Researcher: The target is a Nudix hydrolase domain-containing protein from the Parcubacteria group.

Target sequence: MRDKDNMGEELQKITRVGFLIYDPHEELVLIHKRDDKEGIASRGKWDYFGGDLKSVDLSDPEYALSRELYEELGISVNKDCIKILPSIDRHKNERMYYILFPKYRTPDFRLGEGSGFIWFSFDQALSLDTDTGLKEYLRKLKDIVKP

Starting minibinder: MERTLEIIVRDDGDEIEILIIVSDDEDDDDDDEIVRFSMRLNGKPVPISGVFRVSDEEQFAEVVEEIEELARKILREVAERR

A model of the two together, with the target as the first chain:
Amino acid sequence: MRDKDNMGEELQKITRVGFLIYDPHEELVLIHKRDDKEGIASRGKWDYFGGDLKSVDLSDPEYALSRELYEELGISVNKDCIKILPSIDRHKNERMYYILFPKYRTPDFRLGEGSGFIWFSFDQALSLDTDTGLKEYLRKLKDIVKP
Amino acid sequence: MERTLEIIVRDDGDEIEILIIVSDDEDDDDDDEIVRFSMRLNGKPVPISGVFRVSDEEQFAEVVEEIEELARKILREVAERR
Repeated sequence: MRDKDNMGEELQKITRVGFLIYDPHEELVLIHKRDDKEGIASRGKWDYFGGDLKSVDLSDPEYALSRELYEELGISVNKDCIKILPSIDRHKNERMYYILFPKYRTPDFRLGEGSGFIWFSFDQALSLDTDTGLKEYLRKLKDIVKP
Repeated sequence: MERTLEIIVRDDGDEIEILIIVSDDEDDDDDDEIVRFSMRLNGKPVPISGVFRVSDEEQFAEVVEEIEELARKILREVAERR
């Protein structure tokens, strides 16, 4: 590629990773409730998991993903369970994943940051009152796992 | 030590039973607690379930209120689809 004026190429530098947890047998997705720093009057927003790359990640999105999985949920997963989900326009600098993980193993989780999480069906998750990009990723995931 | 709270939310002839189980956060030496919940709609399990961490009674009340609001949303959607 020789096109140096393409803003998309600069926006493909990855600065964040995100992930959804998906149980393919129950057809459920795990949705994160973020902390609300102003907490008294409002609840945090429903969102997918994730965070910014840190210097220790050495610009490697998969290393960052493993770190975030451990920080957010206290788990490590087999690489065969890690799948890439296409990025969305509003988060062009984000590498997004979905992780195959069965709901019955929820007791293995250690809740990290955030106030909690809920397993939802796709229909229930798509009905959440949120505008964090979650619904765009949920639609992409649904198209992949329920074609 | 676990404790259990059951909440019933009713609307338009439908009923959600919320089962809430609260236990200590074993990995934390603060007073943090783990709140787990599940629901039944008209006696049948629904797929919504989840986990929250709370550090005081105010946060616990907020989590319970959020779970109840989720139940009310489900009940409204059920009523609208009849």

Modeller: All structures and binding outcomes here are computational estimates, and none has been measured.

Researcher: The first candidate has R53K in the binder's fourth strand and K73M in its helix. What happens?

Modeller: Predicted affinity increases, making this the baseline. K53 gives up arginine's hydrogen bond to the target's G112 backbone, but packs against E113 and extends backbone pairing to G114. M73 stays against target S127 without lysine's hydrogen bonds, while binder E77 forms one there. Either swap could be responsible.

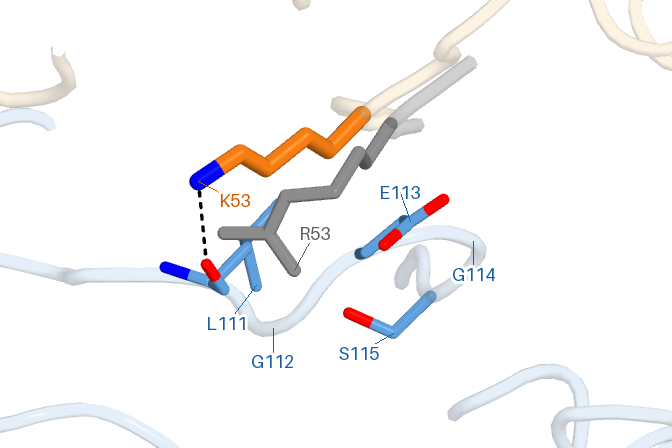
R53K beside target L111 through S115, with the old side chain gray, the new one orange and target residues blue. Each close-up shows one of several predicted models, with close polar atoms joined by dashes; only those that persist from model to model count as bonds in the text.

Researcher: What about D32I in a loop, F52T in that strand and E66F in the helix?

Modeller: The predicted loss is large. I32 removes a like-charge pairing with target E113, but T52 trades the ring's packing on target G116 and I118 for a hydrogen bond to S115's backbone. F66 reaches target W46 and I118, abandoning a salt bridge with K33. The new contacts apparently cannot compensate.

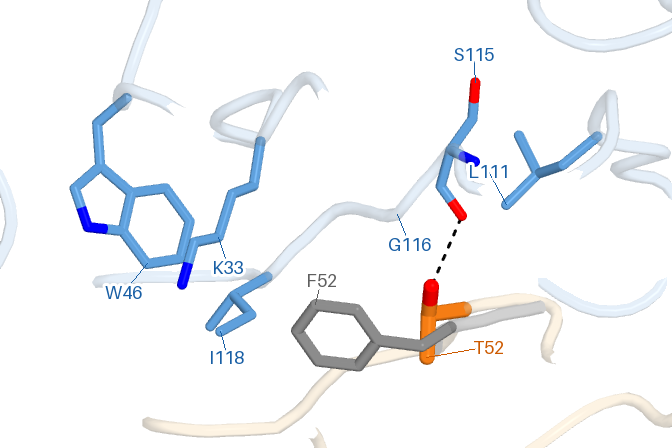
F52T with target K33, W46, G116 and I118.

Researcher: And I48T, in the loop before the strand, with V51M within it?

Modeller: Predicted affinity is essentially unchanged, so the baseline stays. T48 exchanges hydrophobic contact with target I118 and F120 for a hydrogen bond to Q124. M51 touches target L111 and F117 just as valine does.

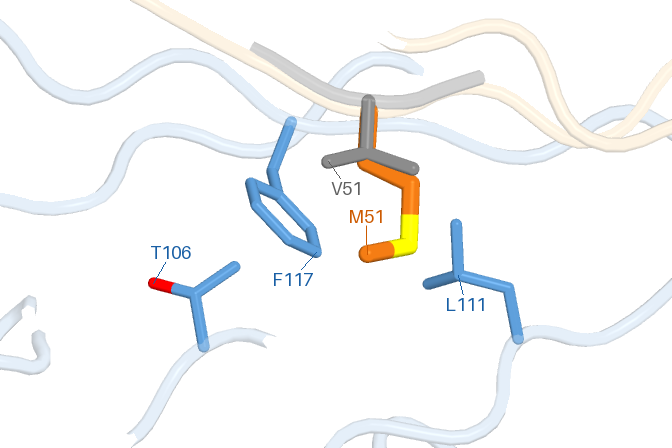
V51M with target T106, L111 and F117.

Researcher: How does F52I fare with the helix swaps E66Q and L70R?

Modeller: It is computed to be strongly unfavorable, with no reliable bound arrangement. The swaps remove the ring lying on target G116 and I118, neutralize the partner of target K33, and put a charge where leucine meets target W46 and F120. Any could contribute.

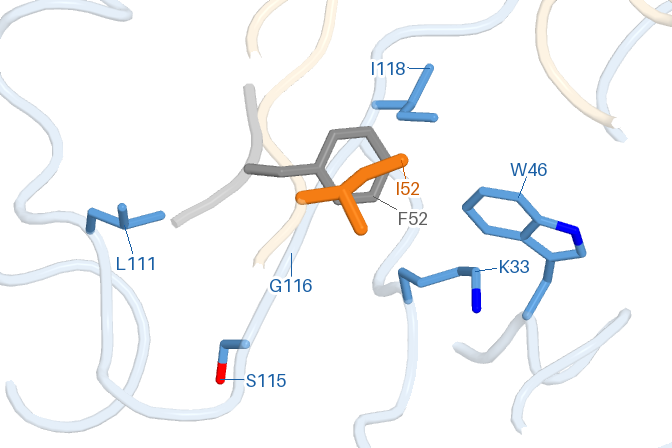
F52I with target K33, W46, G116 and I118.

Researcher: Suppose we combine D27A in a loop, F37Y in the third strand and I48H.

Modeller: Predicted affinity decreases sharply. Position 27 has no lasting contact either way, and Y37 still rests on target I118. H48 leaves target I118 and F120 to hydrogen-bond with Q124. The binder shifts, weakening the anchoring around F52 and K53, which may explain the loss.

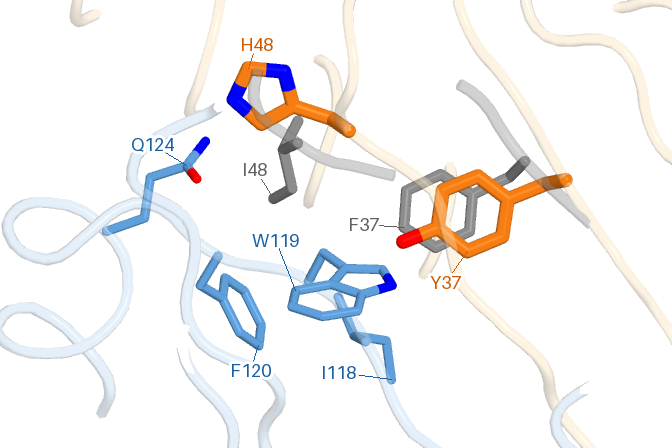
I48H and F37Y with target I118, W119, F120 and Q124.

Researcher: What does V51M do alongside E62R and L70T in the helix?

Modeller: It brings a large predicted gain, and all three enter the baseline. Position 62, previously unengaged, now forms a salt bridge with target D35, so a positive charge plausibly suits that acidic loop. The smaller T70 sits on target I118 and F120 instead of W46 and F120. M51 keeps valine's contacts. No swap can be credited alone.

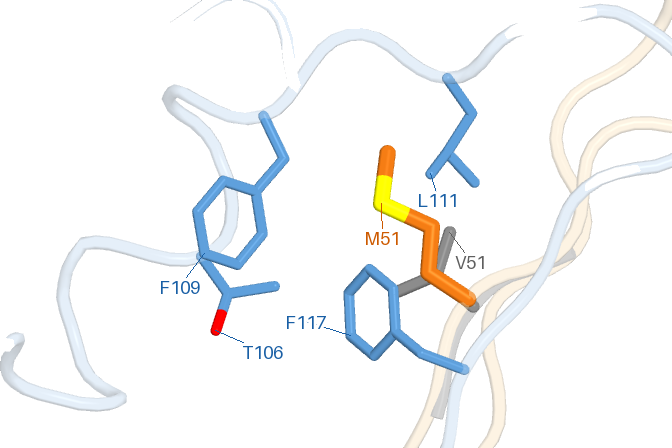
V51M with target T106, F109, L111 and F117.

Researcher: Next, E6D in the first strand, D27Y, and Q59E in the helix?

Modeller: The prediction hardly moves, and none is kept. Position 6 remains unengaged. Y27 replaces a salt bridge to target R110 with packing. E59 gains a salt bridge to target K37, but turns a hydrogen bond with D35 into a like-charge encounter. These effects may cancel.

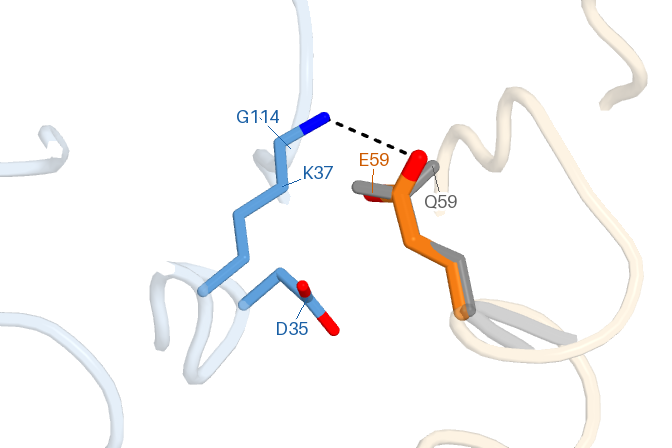
Q59E with target D35, K37 and G114.

Researcher: What follows from G50R in the fourth strand with E66D?

Modeller: A large predicted loss, with no dependable placement of the binder. G50 lies close to target F117 and I118, where arginine may not fit. Aspartate retains the charge at 66 but has less reach toward target K33.

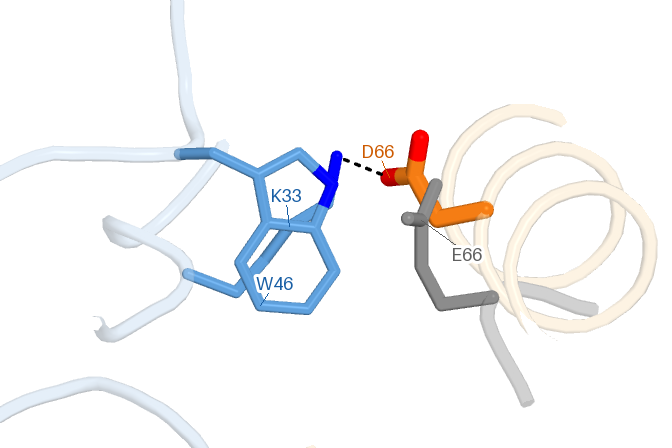
E66D with target K33 and W46.

Researcher: And F52A with the helix swap E77K?

Modeller: Predicted affinity falls steeply, and the complex is again uncertain. Alanine removes the ring covering target G116 and I118. E77 only grazes target Q124 and S127, so I suspect the missing ring more.

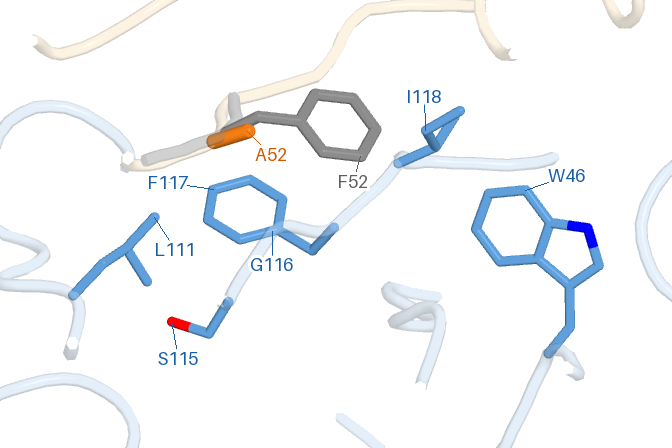
F52A with target W46 and S115 through I118.

Researcher: How about S49I and F52L in the strand, with D56H in the following loop?

Modeller: That is computed to be very unfavorable. I49 adds packing but cannot make serine's hydrogen bond to target K103. L52 touches target K33 and G116 but misses I118. H56 forfeits a salt bridge to target K37, and binder R62 loses its bridge to target D35.

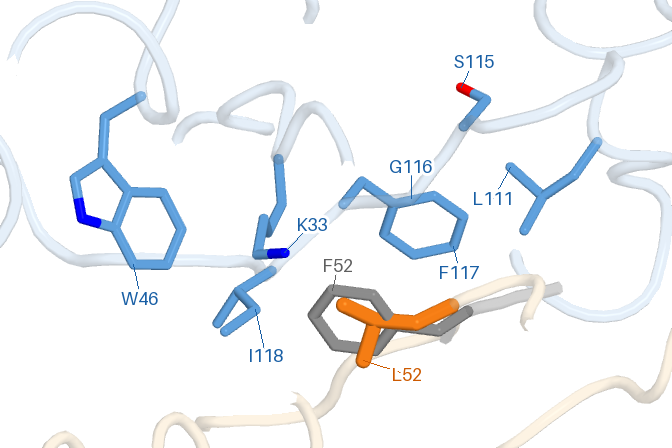
F52L with target K33, W46, G116 and I118.

Researcher: What if we pair F52N with D56K?

Modeller: Predicted affinity decreases greatly, with no convincing bound structure. Asparagine is a polar replacement for the ring on target G116 and I118. Lysine puts a positive charge where aspartate pairs with target K37, possibly causing repulsion.

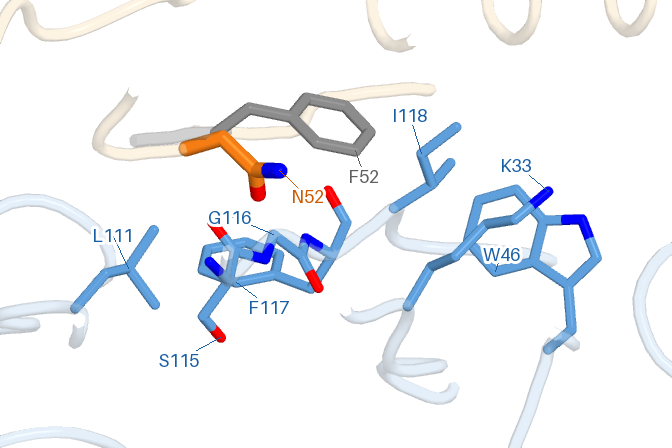
F52N laid onto the earlier design's pose, with target K33, W46, G116 and I118.

Researcher: And the neighboring swaps F52L and K53M?

Modeller: They give a large predicted loss. Leucine again misses target I118, and binder T70 also leaves it. M53 preserves backbone pairing with target S115, but has no amino group to hydrogen-bond to L111's backbone.

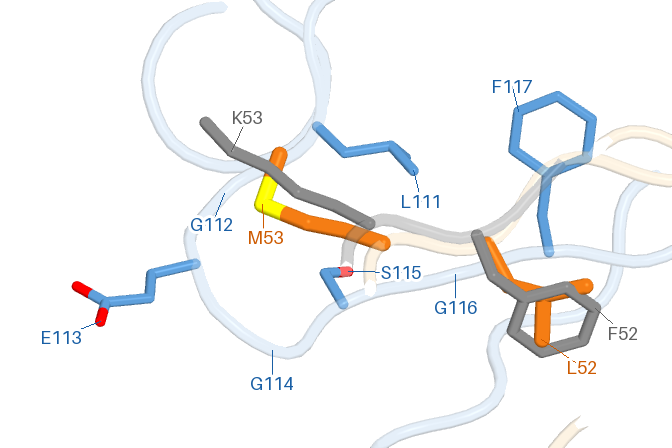
K53M and F52L with target L111 through F117.

Researcher: What about F52L with M51Q instead?

Modeller: Again predicted affinity drops sharply. Q51 keeps methionine's contacts, though it is more polar against target L111 and F117. L52 now touches only target K33. The binder also loses the hydrogen bond from S49 and the salt bridge from R62.

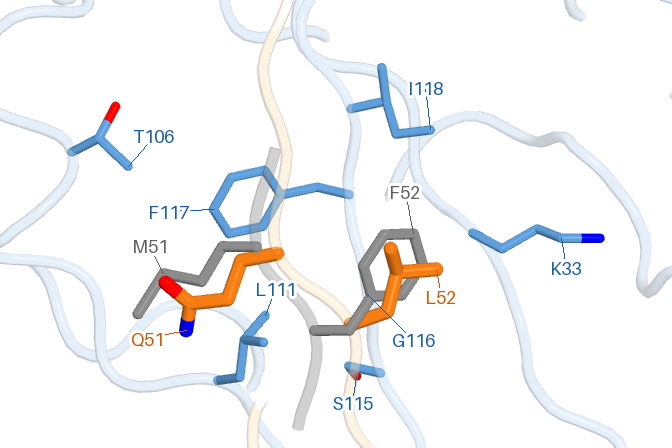
M51Q and F52L with target L111, G116, F117 and I118.

Researcher: How do S49T and M51V compare with the baseline?

Modeller: They are computed to be unfavorable. T49 packs against target K103 without serine's hydrogen bond, and binder Q59 loses touch with target D35. V51 has the same partners as methionine, so the contacts reveal little about its share.

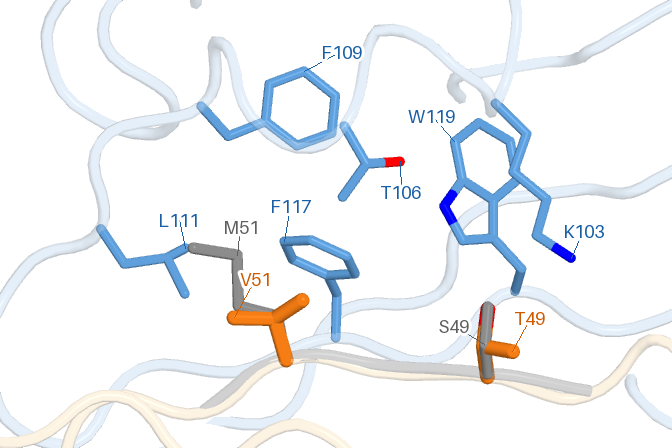
M51V and S49T with target K103, L111, F117 and W119.

Researcher: What happens with I48T, Q59E and E66T together?

Modeller: Predicted affinity increases, and this candidate becomes the baseline. T48 stays against target F120 while hydrogen-bonding to Q124, using both its methyl and hydroxyl groups' chemistry. T66 gives up the salt bridge to target K33 but packs on K33 and W46, so that bridge appears dispensable. E59 sits near the like charge of target D35 and may simply be tolerated.

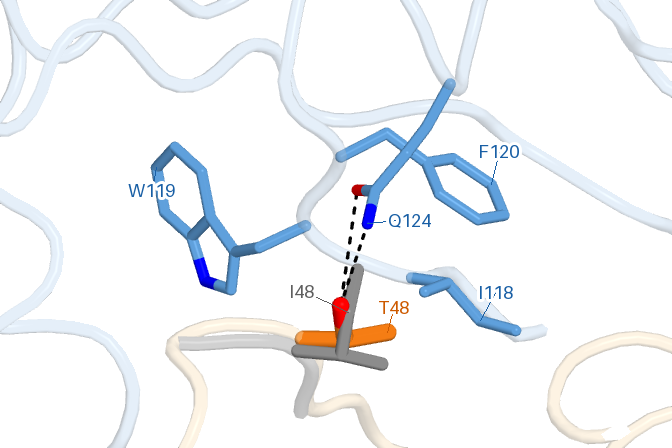
I48T with target I118, W119, F120 and Q124.

Researcher: Now M51W, F52N and R62Y?

Modeller: The result is a large predicted loss. W51 extends its packing to target P107 and F109, but N52 loses target I118. Y62 trades the salt bridge with target D35 for a hydrogen bond to R34's backbone. Extra bulk at 51 does not rescue the combination.

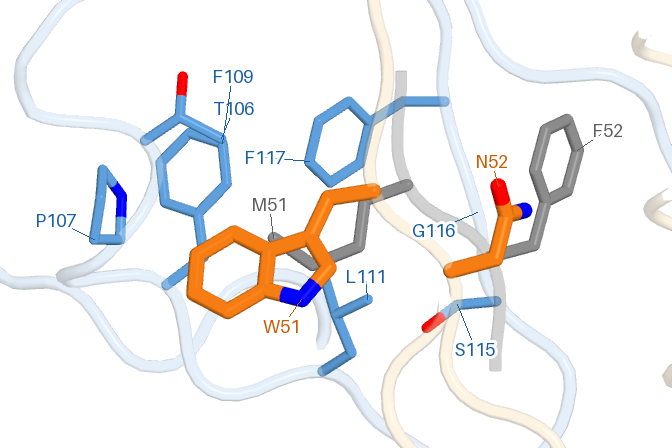
M51W and F52N with target P107, F109, L111, G116 and F117.

Researcher: And F52I with I74Q and E77R in the helix?

Modeller: Predicted affinity decreases greatly, and the binder shifts. I52 keeps target I118 but leaves G116, suggesting that a branched chain covers this surface less well than a flat ring. Position 74 remains marginal, and R77 loses glutamate's hydrogen bond to target S127.

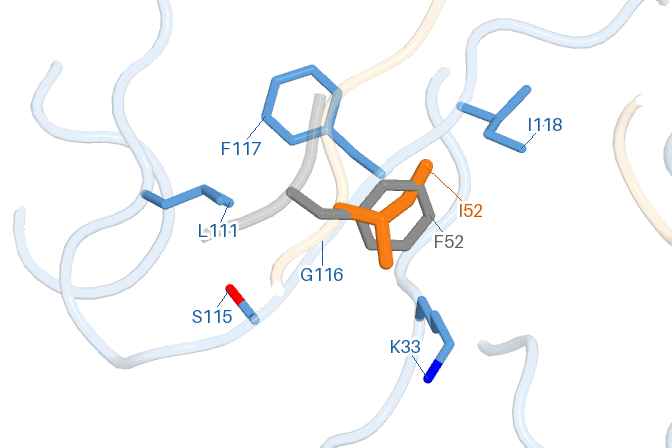
F52I with target K33, G116 and I118.

Researcher: What of T48N, M51I and F52S?

Modeller: This is a predicted loss, though milder than with other replacements of F52. S52 only brushes the target strand, while I51 retains methionine's partners. N48 leaves target F120 but hydrogen-bonds to Q124 and the W119 backbone. Together with a new salt bridge from binder E69 to target K33, that may soften the loss.

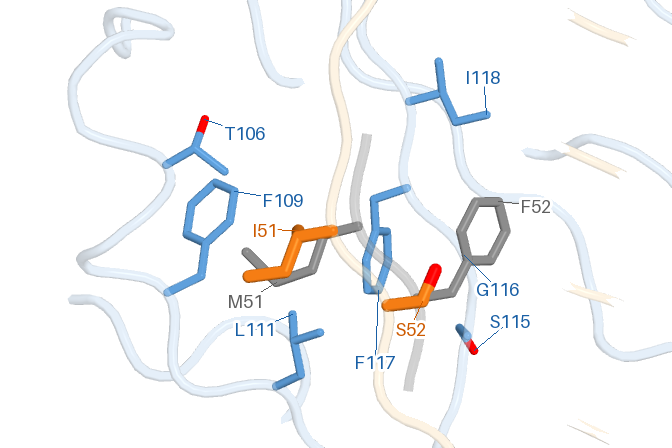
M51I and F52S with target T106, L111, G116, F117 and I118.

Researcher: How about K53F, D56Y and, near the helix end, R81Y?

Modeller: These are computed to be strongly unfavorable. F53 still touches target L111 but cannot hydrogen-bond to its backbone through the side chain. Neither tyrosine finds a lasting partner, and binder R62 loses its bridge to target D35.

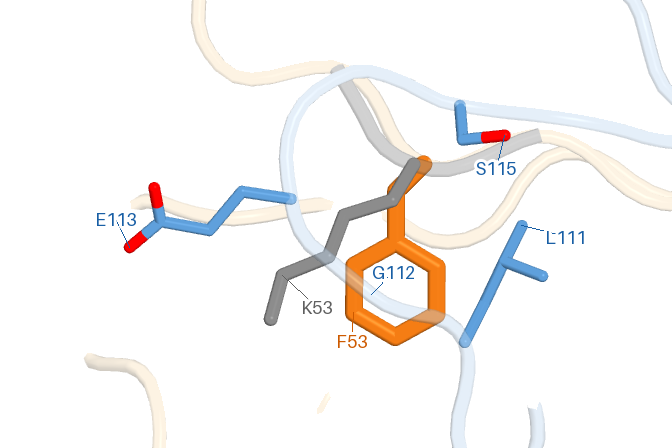
K53F with target L111, G112, E113 and S115.

Researcher: Which design is best overall?

Modeller: The one carrying I48T, V51M, R53K, Q59E, E62R, E66T, L70T and K73M. It has a confidently modelled interface and a large predicted gain over the start.

Final sequence: MERTLEIIVRDDGDEIEILIIVSDDEDDDDDDEIVRFSMRLNGKPVPTSGMFKVSDEEEFARVVETIEETARMILREVAERR

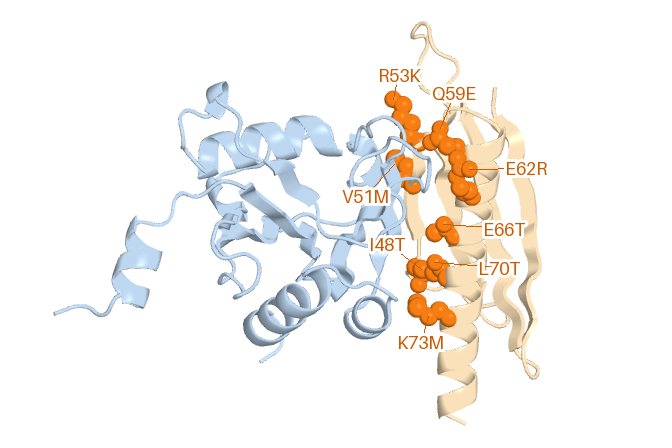
The whole final complex, with the target pale blue, the binder pale orange and side chains that differ from the start as orange spheres.

Researcher: What does this target want from a binder?

Modeller: The predictions favor a strand whose positions 49, 51 and 53 pair backbone to backbone with target W119, F117 and S115. They favor serine at 49 to hydrogen-bond with target K103, methionine at 51 against L111 and F117, phenylalanine at 52 across G116 and I118, and lysine at 53 to reach L111's backbone.

Around that strand, they favor threonine at 48 beside target F120 and Q124, and a positive charge at 62 facing target D35. Compact threonines at 66 and 70, with methionine at 73, cover target W46, I118 and F120, while E77 hydrogen-bonds to target S127.

They argue against replacing F52, since every candidate doing so shows a predicted loss, against hydrophobic side chains at 53, and possibly against crowding G50. Because swaps always come in groups here, each preference remains an inference.